# Variants of a minibinder against an mRNA interferase

Target, an mRNA interferase or one domain of it: MKQGEIWELYLNPTKGSEQNGRRPAVIISGDMLNKYLQVVIVCPLTTSIKNYKGNLILKPNAKNGLSKISEVLTFHVRSVSKTRLEQKIGEIPLKDIEVIKKTLNDILKY

Starting design, a 91-residue minibinder: SEAEIRELNGEIKLLILLEKMAFIDLTAQLRQARKDGDKKDAARAQKQAKAVRKNFKKNAKRFKGLPGVKPSVKRKLSRLVAFMDSVDLDN

Modelled complex:
Amino acid sequence: MKQGEIWELYLNPTKGSEQNGRRPAVIISGDMLNKYLQVVIVCPLTTSIKNYKGNLILKPNAKNGLSKISEVLTFHVRSVSKTRLEQKIGEIPLKDIEVIKKTLNDILKY
Amino acid sequence: SEAEIRELNGEIKLLILLEKMAFIDLTAQLRQARKDGDKKDAARAQKQAKAVRKNFKKNAKRFKGLPGVKPSVKRKLSRLVAFMDSVDLDN
Repeated sequence: MKQGEIWELYLNPTKGSEQNGRRPAVIISGDMLNKYLQVVIVCPLTTSIKNYKGNLILKPNAKNGLSKISEVLTFHVRSVSKTRLEQKIGEIPLKDIEVIKKTLNDILKY
Repeated sequence: SEAEIRELNGEIKLLILLEKMAFIDLTAQLRQARKDGDKKDAARAQKQAKAVRKNFKKNAKRFKGLPGVKPSVKRKLSRLVAFMDSVDLDN
């Protein structure tokens, strides 16, 4: 599991939550966390495009393995157990990870 | 490297924030489910809150053992463990 990989994962059910169930997510955490710990930090993807300011929009390509245009939900960043990552779908380049990290830093300043 | 250590400290701070927010949200869901008399949803929220607490305490111990984790970050880890332990999930 490396930074930039997109994995299908299972999110715990919650009452009325739109983030329940299976969905792809991108790993944003770096080498030390991913290598030495039982968790990774991810941003979920959605095909319900809202185009929120700062969120990355990913077009399907051979490397990312997506089937539909997807929005990276940076505001929904979360930690997940590695055991919840079921299947690697693909990966995104470092330049896209830097965009996500910049957006995340902007959100967290408040 | 120094850059990797700096990044690690920043990622641990982010994880602390995320785990705190997840725990608080689950405790709020638990309180609302009990108020509503929704026993199934209360049981789900309780189980998930206990799991977040248990997993964070395990990870906090691992983080404190990593080289280069700052004392201020170690204190933040301990404070969140203490906060989570102070919340009564059974009532």

The target site combines hydrophobic residues (Met32, Leu33, Tyr36, Leu37, Ile41, Val77, Leu108, Tyr110) with polar and charged ones (Gln3, Lys15, Ser29, Arg78, Ser79, Lys101). The binder meets it mainly through helix 1. All structures and outcomes here are computed, and none has been measured in the laboratory. Each candidate mutates the binder and is compared with the working design, the best so far.

1. Problem: In helix 2, Asp41 rests against target Lys15, and Gln48 grazes target Asn12 and Pro13. What do p.Asp41Gln and p.Gln48Val do? Solution: The candidate underperforms in silico and is dropped. Its pose is too uncertain for contacts to explain why.

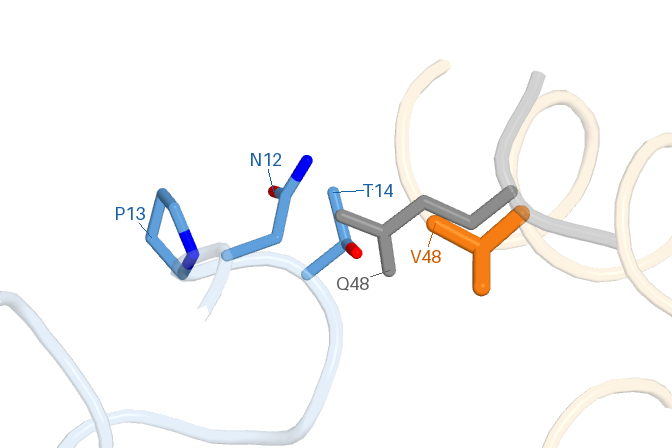
The p.Gln48Val site, with the old side chain gray, the new one orange, and target Asn12, Pro13 and Thr14 blue. Here and below, any dashes link polar atoms that lie close in one sampled model; some don't hold up in repeat predictions, and the text doesn't count them.

2. Problem: Loop residue Gly68 has no stable contact with the target. What follows from p.Gly68Glu? Solution: Predicted affinity is about the same, so glycine stays. Glu68 hydrogen-bonds to target Tyr36 and binder Glu4 and Leu8 gain packing, without evident benefit.

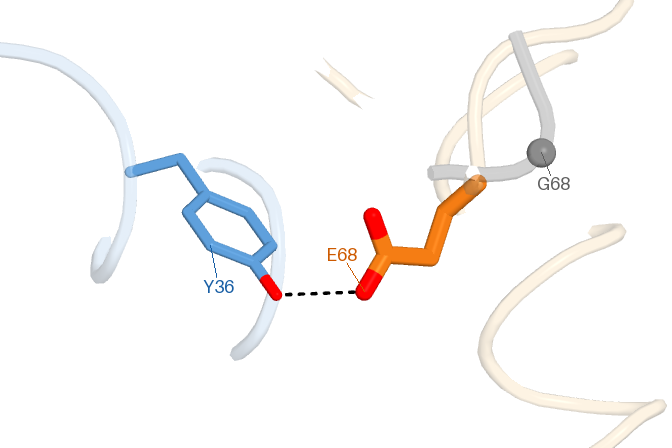
Mutation p.Gly68Glu beside target Tyr36.

3. Problem: Arg44 in helix 2 brushes target Pro13, Thr14 and Lys15. How does p.Arg44Met fare? Solution: It performs comparably in silico and is not kept. Methionine finds no lasting contact, suggesting that this position contributes little.

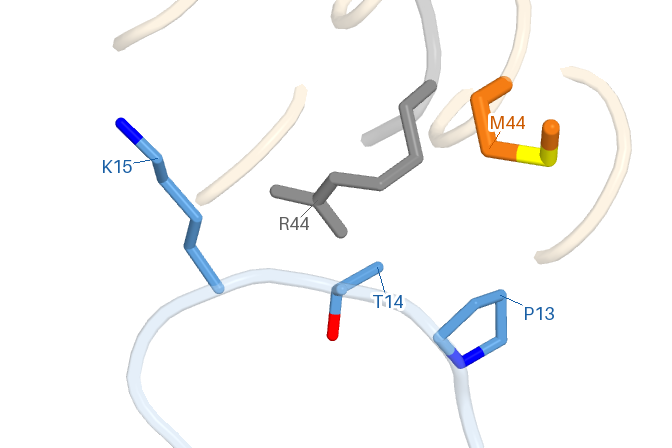
Mutation p.Arg44Met with target Pro13, Thr14 and Lys15.

4. Problem: Phe63 in helix 2 lies against target Leu37. What is the effect of p.Phe63Leu? Solution: Predicted binding is much stronger, and this becomes the working design. Leu63 touches the same residue, so the contacts alone do not explain the gain. A smaller aliphatic side chain may fit there more comfortably than a rigid ring.

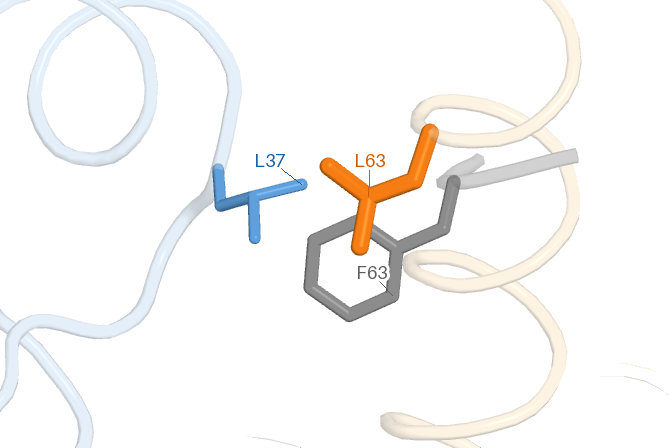
Mutation p.Phe63Leu beside target Leu37.

5. Problem: In helix 1, Leu14 contacts target Ile41, while Asp36 grazes target Lys15. What happens with p.Leu14Tyr and p.Asp36Leu? Solution: Predicted affinity is far lower, and both are discarded. Tyr14 leaves target Ile41 to touch target Leu108 and hydrogen-bond to target Asn105; Leu36 has no steady partner. The bulky polar ring may suit leucine's niche poorly, though neither mutation is tested alone.

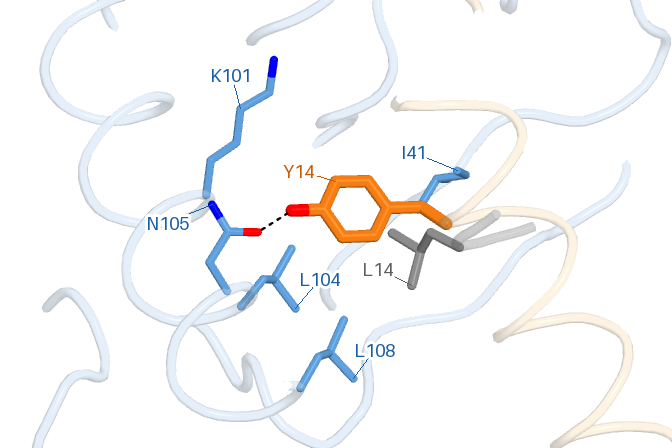
Mutation p.Leu14Tyr among target Ile41, Asn105 and Leu108.

6. Problem: Glu19 in helix 1 hydrogen-bonds to target Ser79. What does p.Glu19Lys do? Solution: The candidate is expected to be a much weaker binder and is dropped. Lysine also bonds to target Ser79, but binder Leu18 loses target Ile41, and binder Asp38 and Asp41 lose target Lys15, despite gains at binder Glu4 and Glu7. A positive charge near target Arg78 may be repelled, shifting the binder.

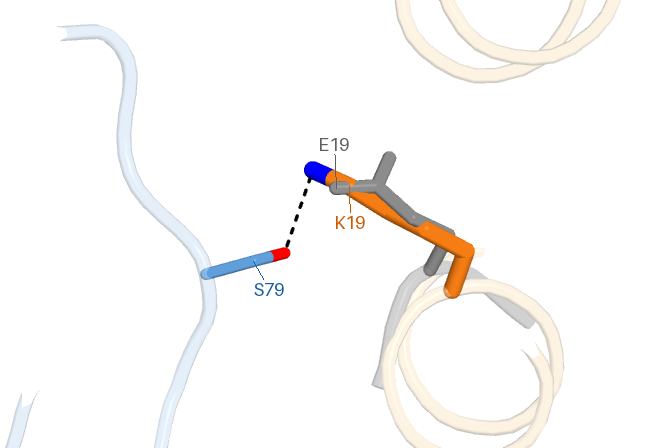
Mutation p.Glu19Lys beside target Ser79.

7. Problem: Glu11 in helix 1 touches target Ser29, hydrogen-bonds to the target's Gly30 backbone and forms a salt bridge with its Lys101. Binder loop residue Leu66 leans on target Tyr36. How do p.Glu11Leu and p.Leu66Tyr fare? Solution: The pair underperforms heavily in silico and is rejected. Leu11 contacts only target Leu33, while Tyr66 spans target Met32 and Tyr36. Losing the carboxylate's two polar interactions is the likeliest cost.

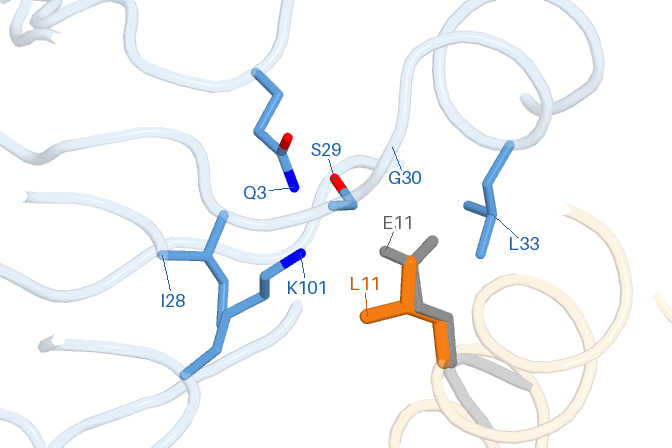
Mutation p.Glu11Leu among target Ser29, Gly30, Leu33 and Lys101.

8. Problem: Glu7 in helix 1 pairs with target Lys101, as does binder Glu11 from its place beside target Ser29 and Gly30. What follows from p.Glu7Asp and p.Glu11Tyr? Solution: Predicted binding is far weaker, so neither is kept. Asp7 holds no stable contact. Tyr11 lies along target Ile28 to Gly30 and hydrogen-bonds to the target's Gln3 and Ile28 backbone, which apparently cannot replace two salt bridges.

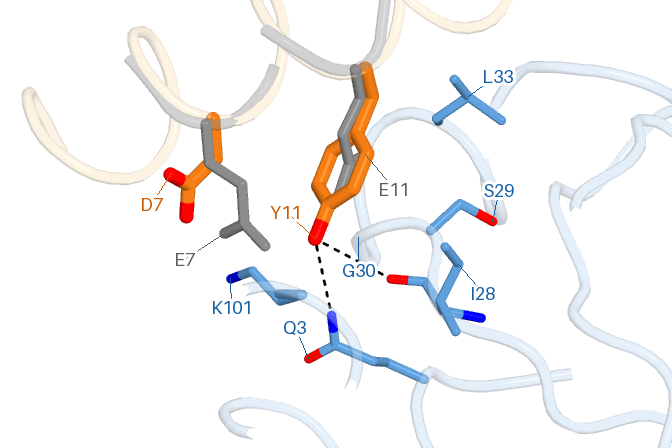
Mutations p.Glu11Tyr and p.Glu7Asp with target Gln3, Ile28, Ser29, Gly30 and Lys101.

9. Problem: Glu11 engages target Ser29, Gly30 and Lys101, and binder Leu66 meets target Tyr36. What do p.Glu11Leu and p.Leu66Ile do? Solution: Predicted affinity is much lower, and the working design stands. Ile66 keeps its partner, but Leu11 retains only target Ser29. Candidate 7 shares p.Glu11Leu, which points to the missing acid.

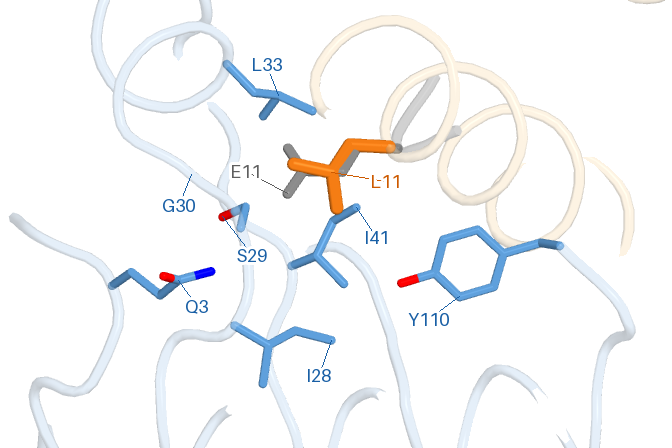
Mutation p.Glu11Leu with target Ser29, Gly30 and Leu33.

10. Problem: Leu17 in helix 1 just reaches target Leu108, and binder Gly68 has no steady partner. How do p.Leu17Tyr and p.Gly68Glu fare? Solution: The candidate outperforms the working design in silico and replaces it. Tyr17 settles against target Leu108, while Glu68 touches target Met32 and hydrogen-bonds to target Tyr36. Since p.Gly68Glu alone changes little in the starting design, the broader surface of tyrosine is the likelier contributor.

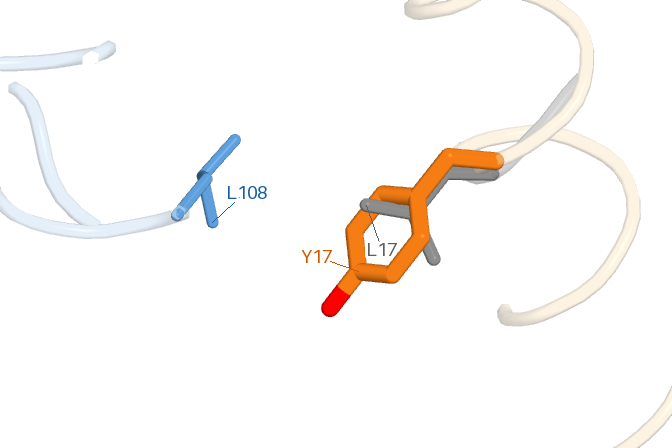
Mutation p.Leu17Tyr beside target Leu108.

11. Problem: Leu14 now contacts target Ile41 and Tyr110, and binder loop residue Asp38 skims target Lys15. What happens with p.Leu14Phe and p.Asp38Met? Solution: Predicted binding is weaker, and both are dropped. Phe14 reaches target Ile41, Val77, Leu104 and Leu108, but binder Tyr17 loses target Leu108; Met38 makes no lasting contact. As in candidate 5, a ring may crowd this position, although the second mutation could share the blame.

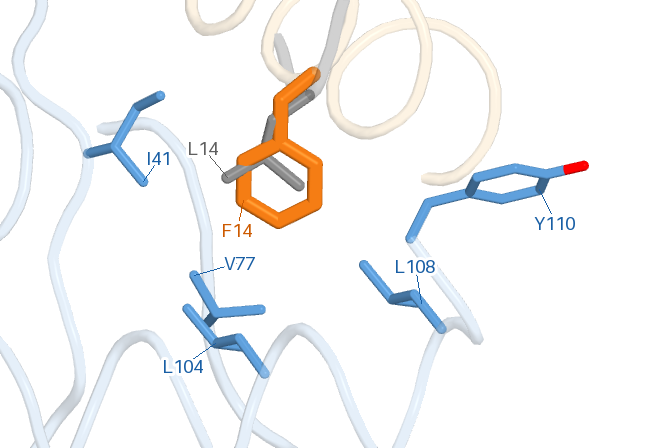
Mutation p.Leu14Phe among target Ile41, Val77, Leu104, Leu108 and Tyr110.

12. Problem: Glu4 in helix 1 touches target Met32, and binder Glu11 engages target Ser29, Gly30 and Lys101. What do p.Glu4Ala and p.Glu11Asp do? Solution: Predicted affinity is higher, and both carry forward. Ala4 still touches target Met32, while Asp11 preserves glutamate's interactions and adds target Leu33. The shorter acid may seat the helix more snugly, or alanine may better suit a nonpolar neighbor; the pair does not separate these effects.

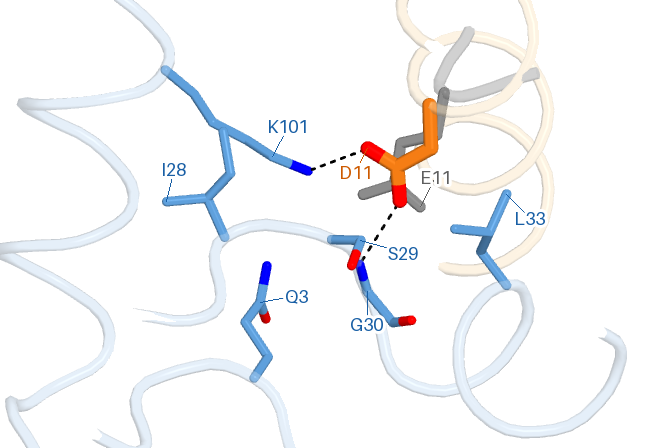
Mutation p.Glu11Asp among target Ser29, Gly30, Leu33 and Lys101.

13. Problem: In helix 1, Ile5 grazes target Met32 and Lys13 rests on target Tyr110. What follows from p.Ile5Leu and p.Lys13Arg? Solution: Predicted binding is similar, so neither is adopted. Arg13 keeps its partner, and Leu5 engages target Met32 as binder Ala4 releases it, possibly an even trade.

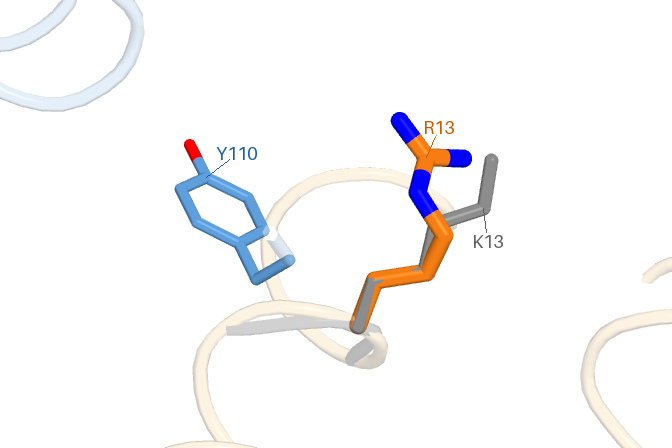
Mutation p.Lys13Arg beside target Tyr110.

14. Problem: Glu68 now contacts only target Met32. How does p.Glu68Asp fare? Solution: It roughly matches the working design in silico, and glutamate stays. Aspartate holds the same contact, so the acid's length seems unimportant.

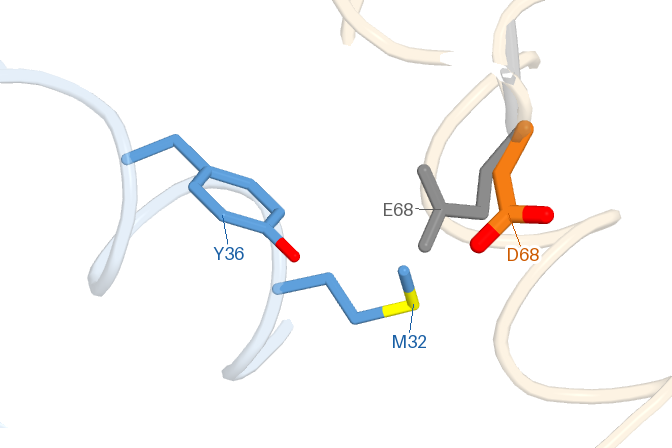
Mutation p.Glu68Asp with target Met32 and Tyr36.

15. Problem: Lys13 lies against target Tyr110. What does p.Lys13Leu do? Solution: Predicted affinity hardly moves, and lysine stays. Leucine meets the same ring, suggesting that this contact relies on the carbon chain and needs no charge.

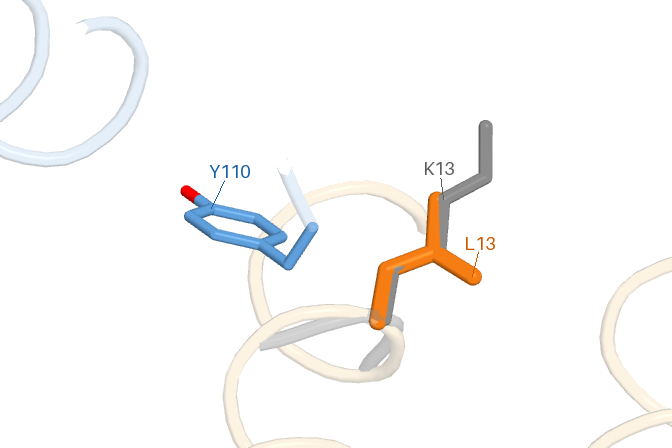
Mutation p.Lys13Leu beside target Tyr110.

16. Problem: Ala4 touches target Met32. What is the effect of p.Ala4Leu? Solution: The candidate is expected to bind about equally well and is not kept. Leucine has the same partner, and its extra bulk apparently adds little.

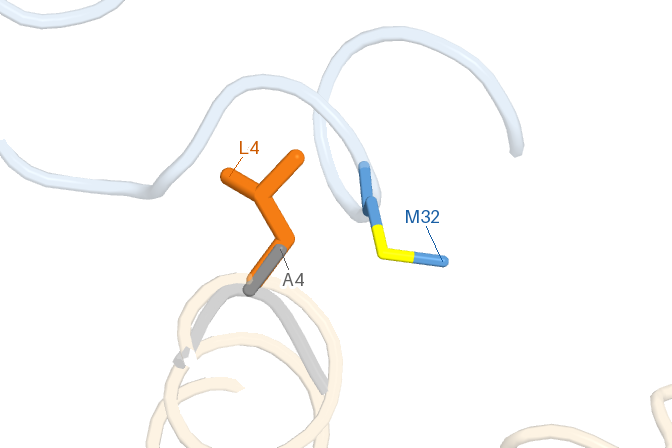
Mutation p.Ala4Leu beside target Met32.

17. Problem: In helix 1, Leu8 covers target Met32 and Leu33, while Asp11 engages target Ser29, Gly30, Leu33 and Lys101. What happens with p.Leu8Ile and p.Asp11Pro? Solution: Predicted binding is far weaker, and both are rejected. Ile8 contacts target Met32 and Tyr36, Pro11 keeps only target Leu33, and binder Glu7 also loses its salt bridge. Proline probably does most of the harm, since it removes the acid and tends to distort helices.

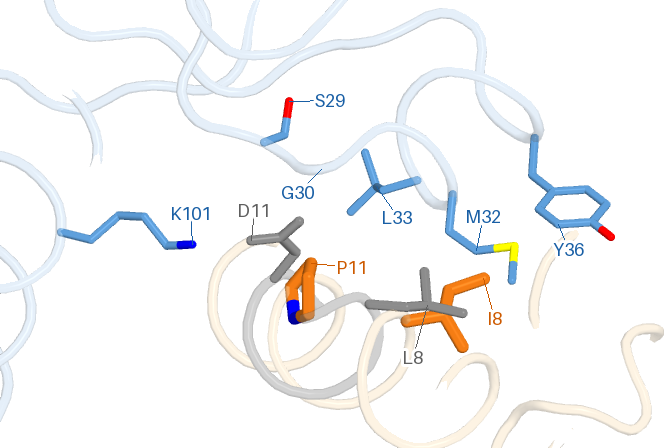
Mutations p.Asp11Pro and p.Leu8Ile with target Ser29, Gly30, Met32, Leu33, Tyr36 and Lys101.

18. Problem: Leu8 sits on target Met32 and Leu33, and binder Lys13 on target Tyr110. How do p.Leu8Phe and p.Lys13Leu fare? Solution: Predicted affinity is essentially level, so neither is adopted. Both keep their partners and Phe8 adds target Tyr36, while binder Ala4 and Glu7 each lose a contact. Because p.Lys13Leu is neutral alone, position 8 appears to tolerate a ring.

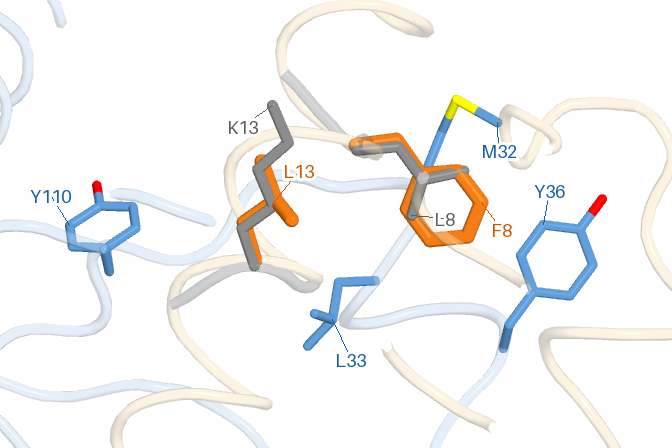
Mutations p.Leu8Phe and p.Lys13Leu with target Met32, Leu33, Tyr36 and Tyr110.

19. Problem: Arg62 in helix 2 hydrogen-bonds to the target's Tyr36 backbone and touches its Leu37. What does p.Arg62Met do? Solution: Performance in silico is about the same, and arginine stays. Methionine keeps only the packing, implying that the hydrogen bond adds little.

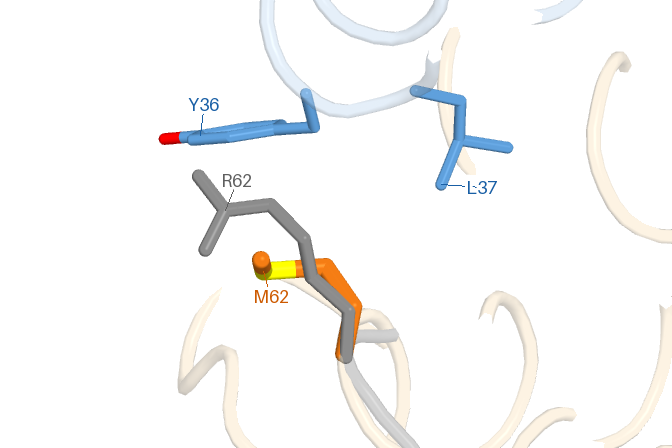
Mutation p.Arg62Met beside target Tyr36 and Leu37.

The best design overall is candidate 12, carrying p.Glu4Ala, p.Glu11Asp, p.Leu17Tyr, p.Phe63Leu and p.Gly68Glu. Its interface is confidently modelled, and it is expected to be a much stronger binder than the starting design.

Final sequence: SEAAIRELNGDIKLLIYLEKMAFIDLTAQLRQARKDGDKKDAARAQKQAKAVRKNFKKNAKRLKGLPEVKPSVKRKLSRLVAFMDSVDLDN

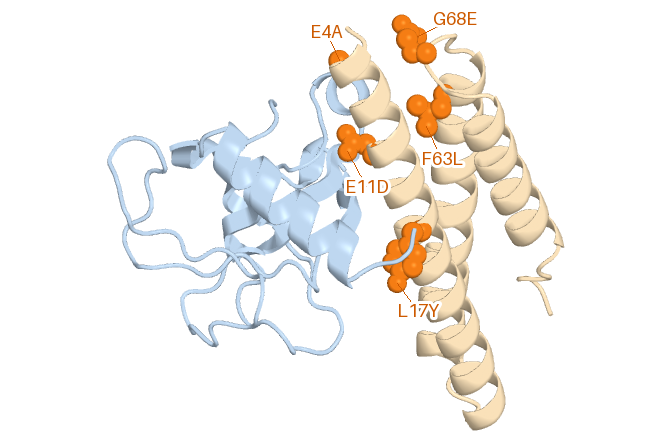
The final complex, with the target pale blue, the binder pale orange and side chains that differ from the start as orange spheres.

The predictions favor a binder whose helix 1 combines acidic and hydrophobic side chains. Position 11 calls for an acid facing target Gly30 and Lys101, with aspartate in the best design and binder Glu7 sharing that lysine. Glutamate suits position 19, beside target Ser79. For packing, the predictions favor leucine at 14 against target Ile41, probably tyrosine at 17 against target Leu108 and, most clearly, leucine over phenylalanine at 63 in helix 2 against target Leu37.

Binder positions 4, 13, 44, 62 and 68 accept the single mutations tried with little predicted change. The predictions argue against lysine at 19 and, on the evidence of paired mutations, against leucine, tyrosine or proline at 11 and aromatic rings at 14.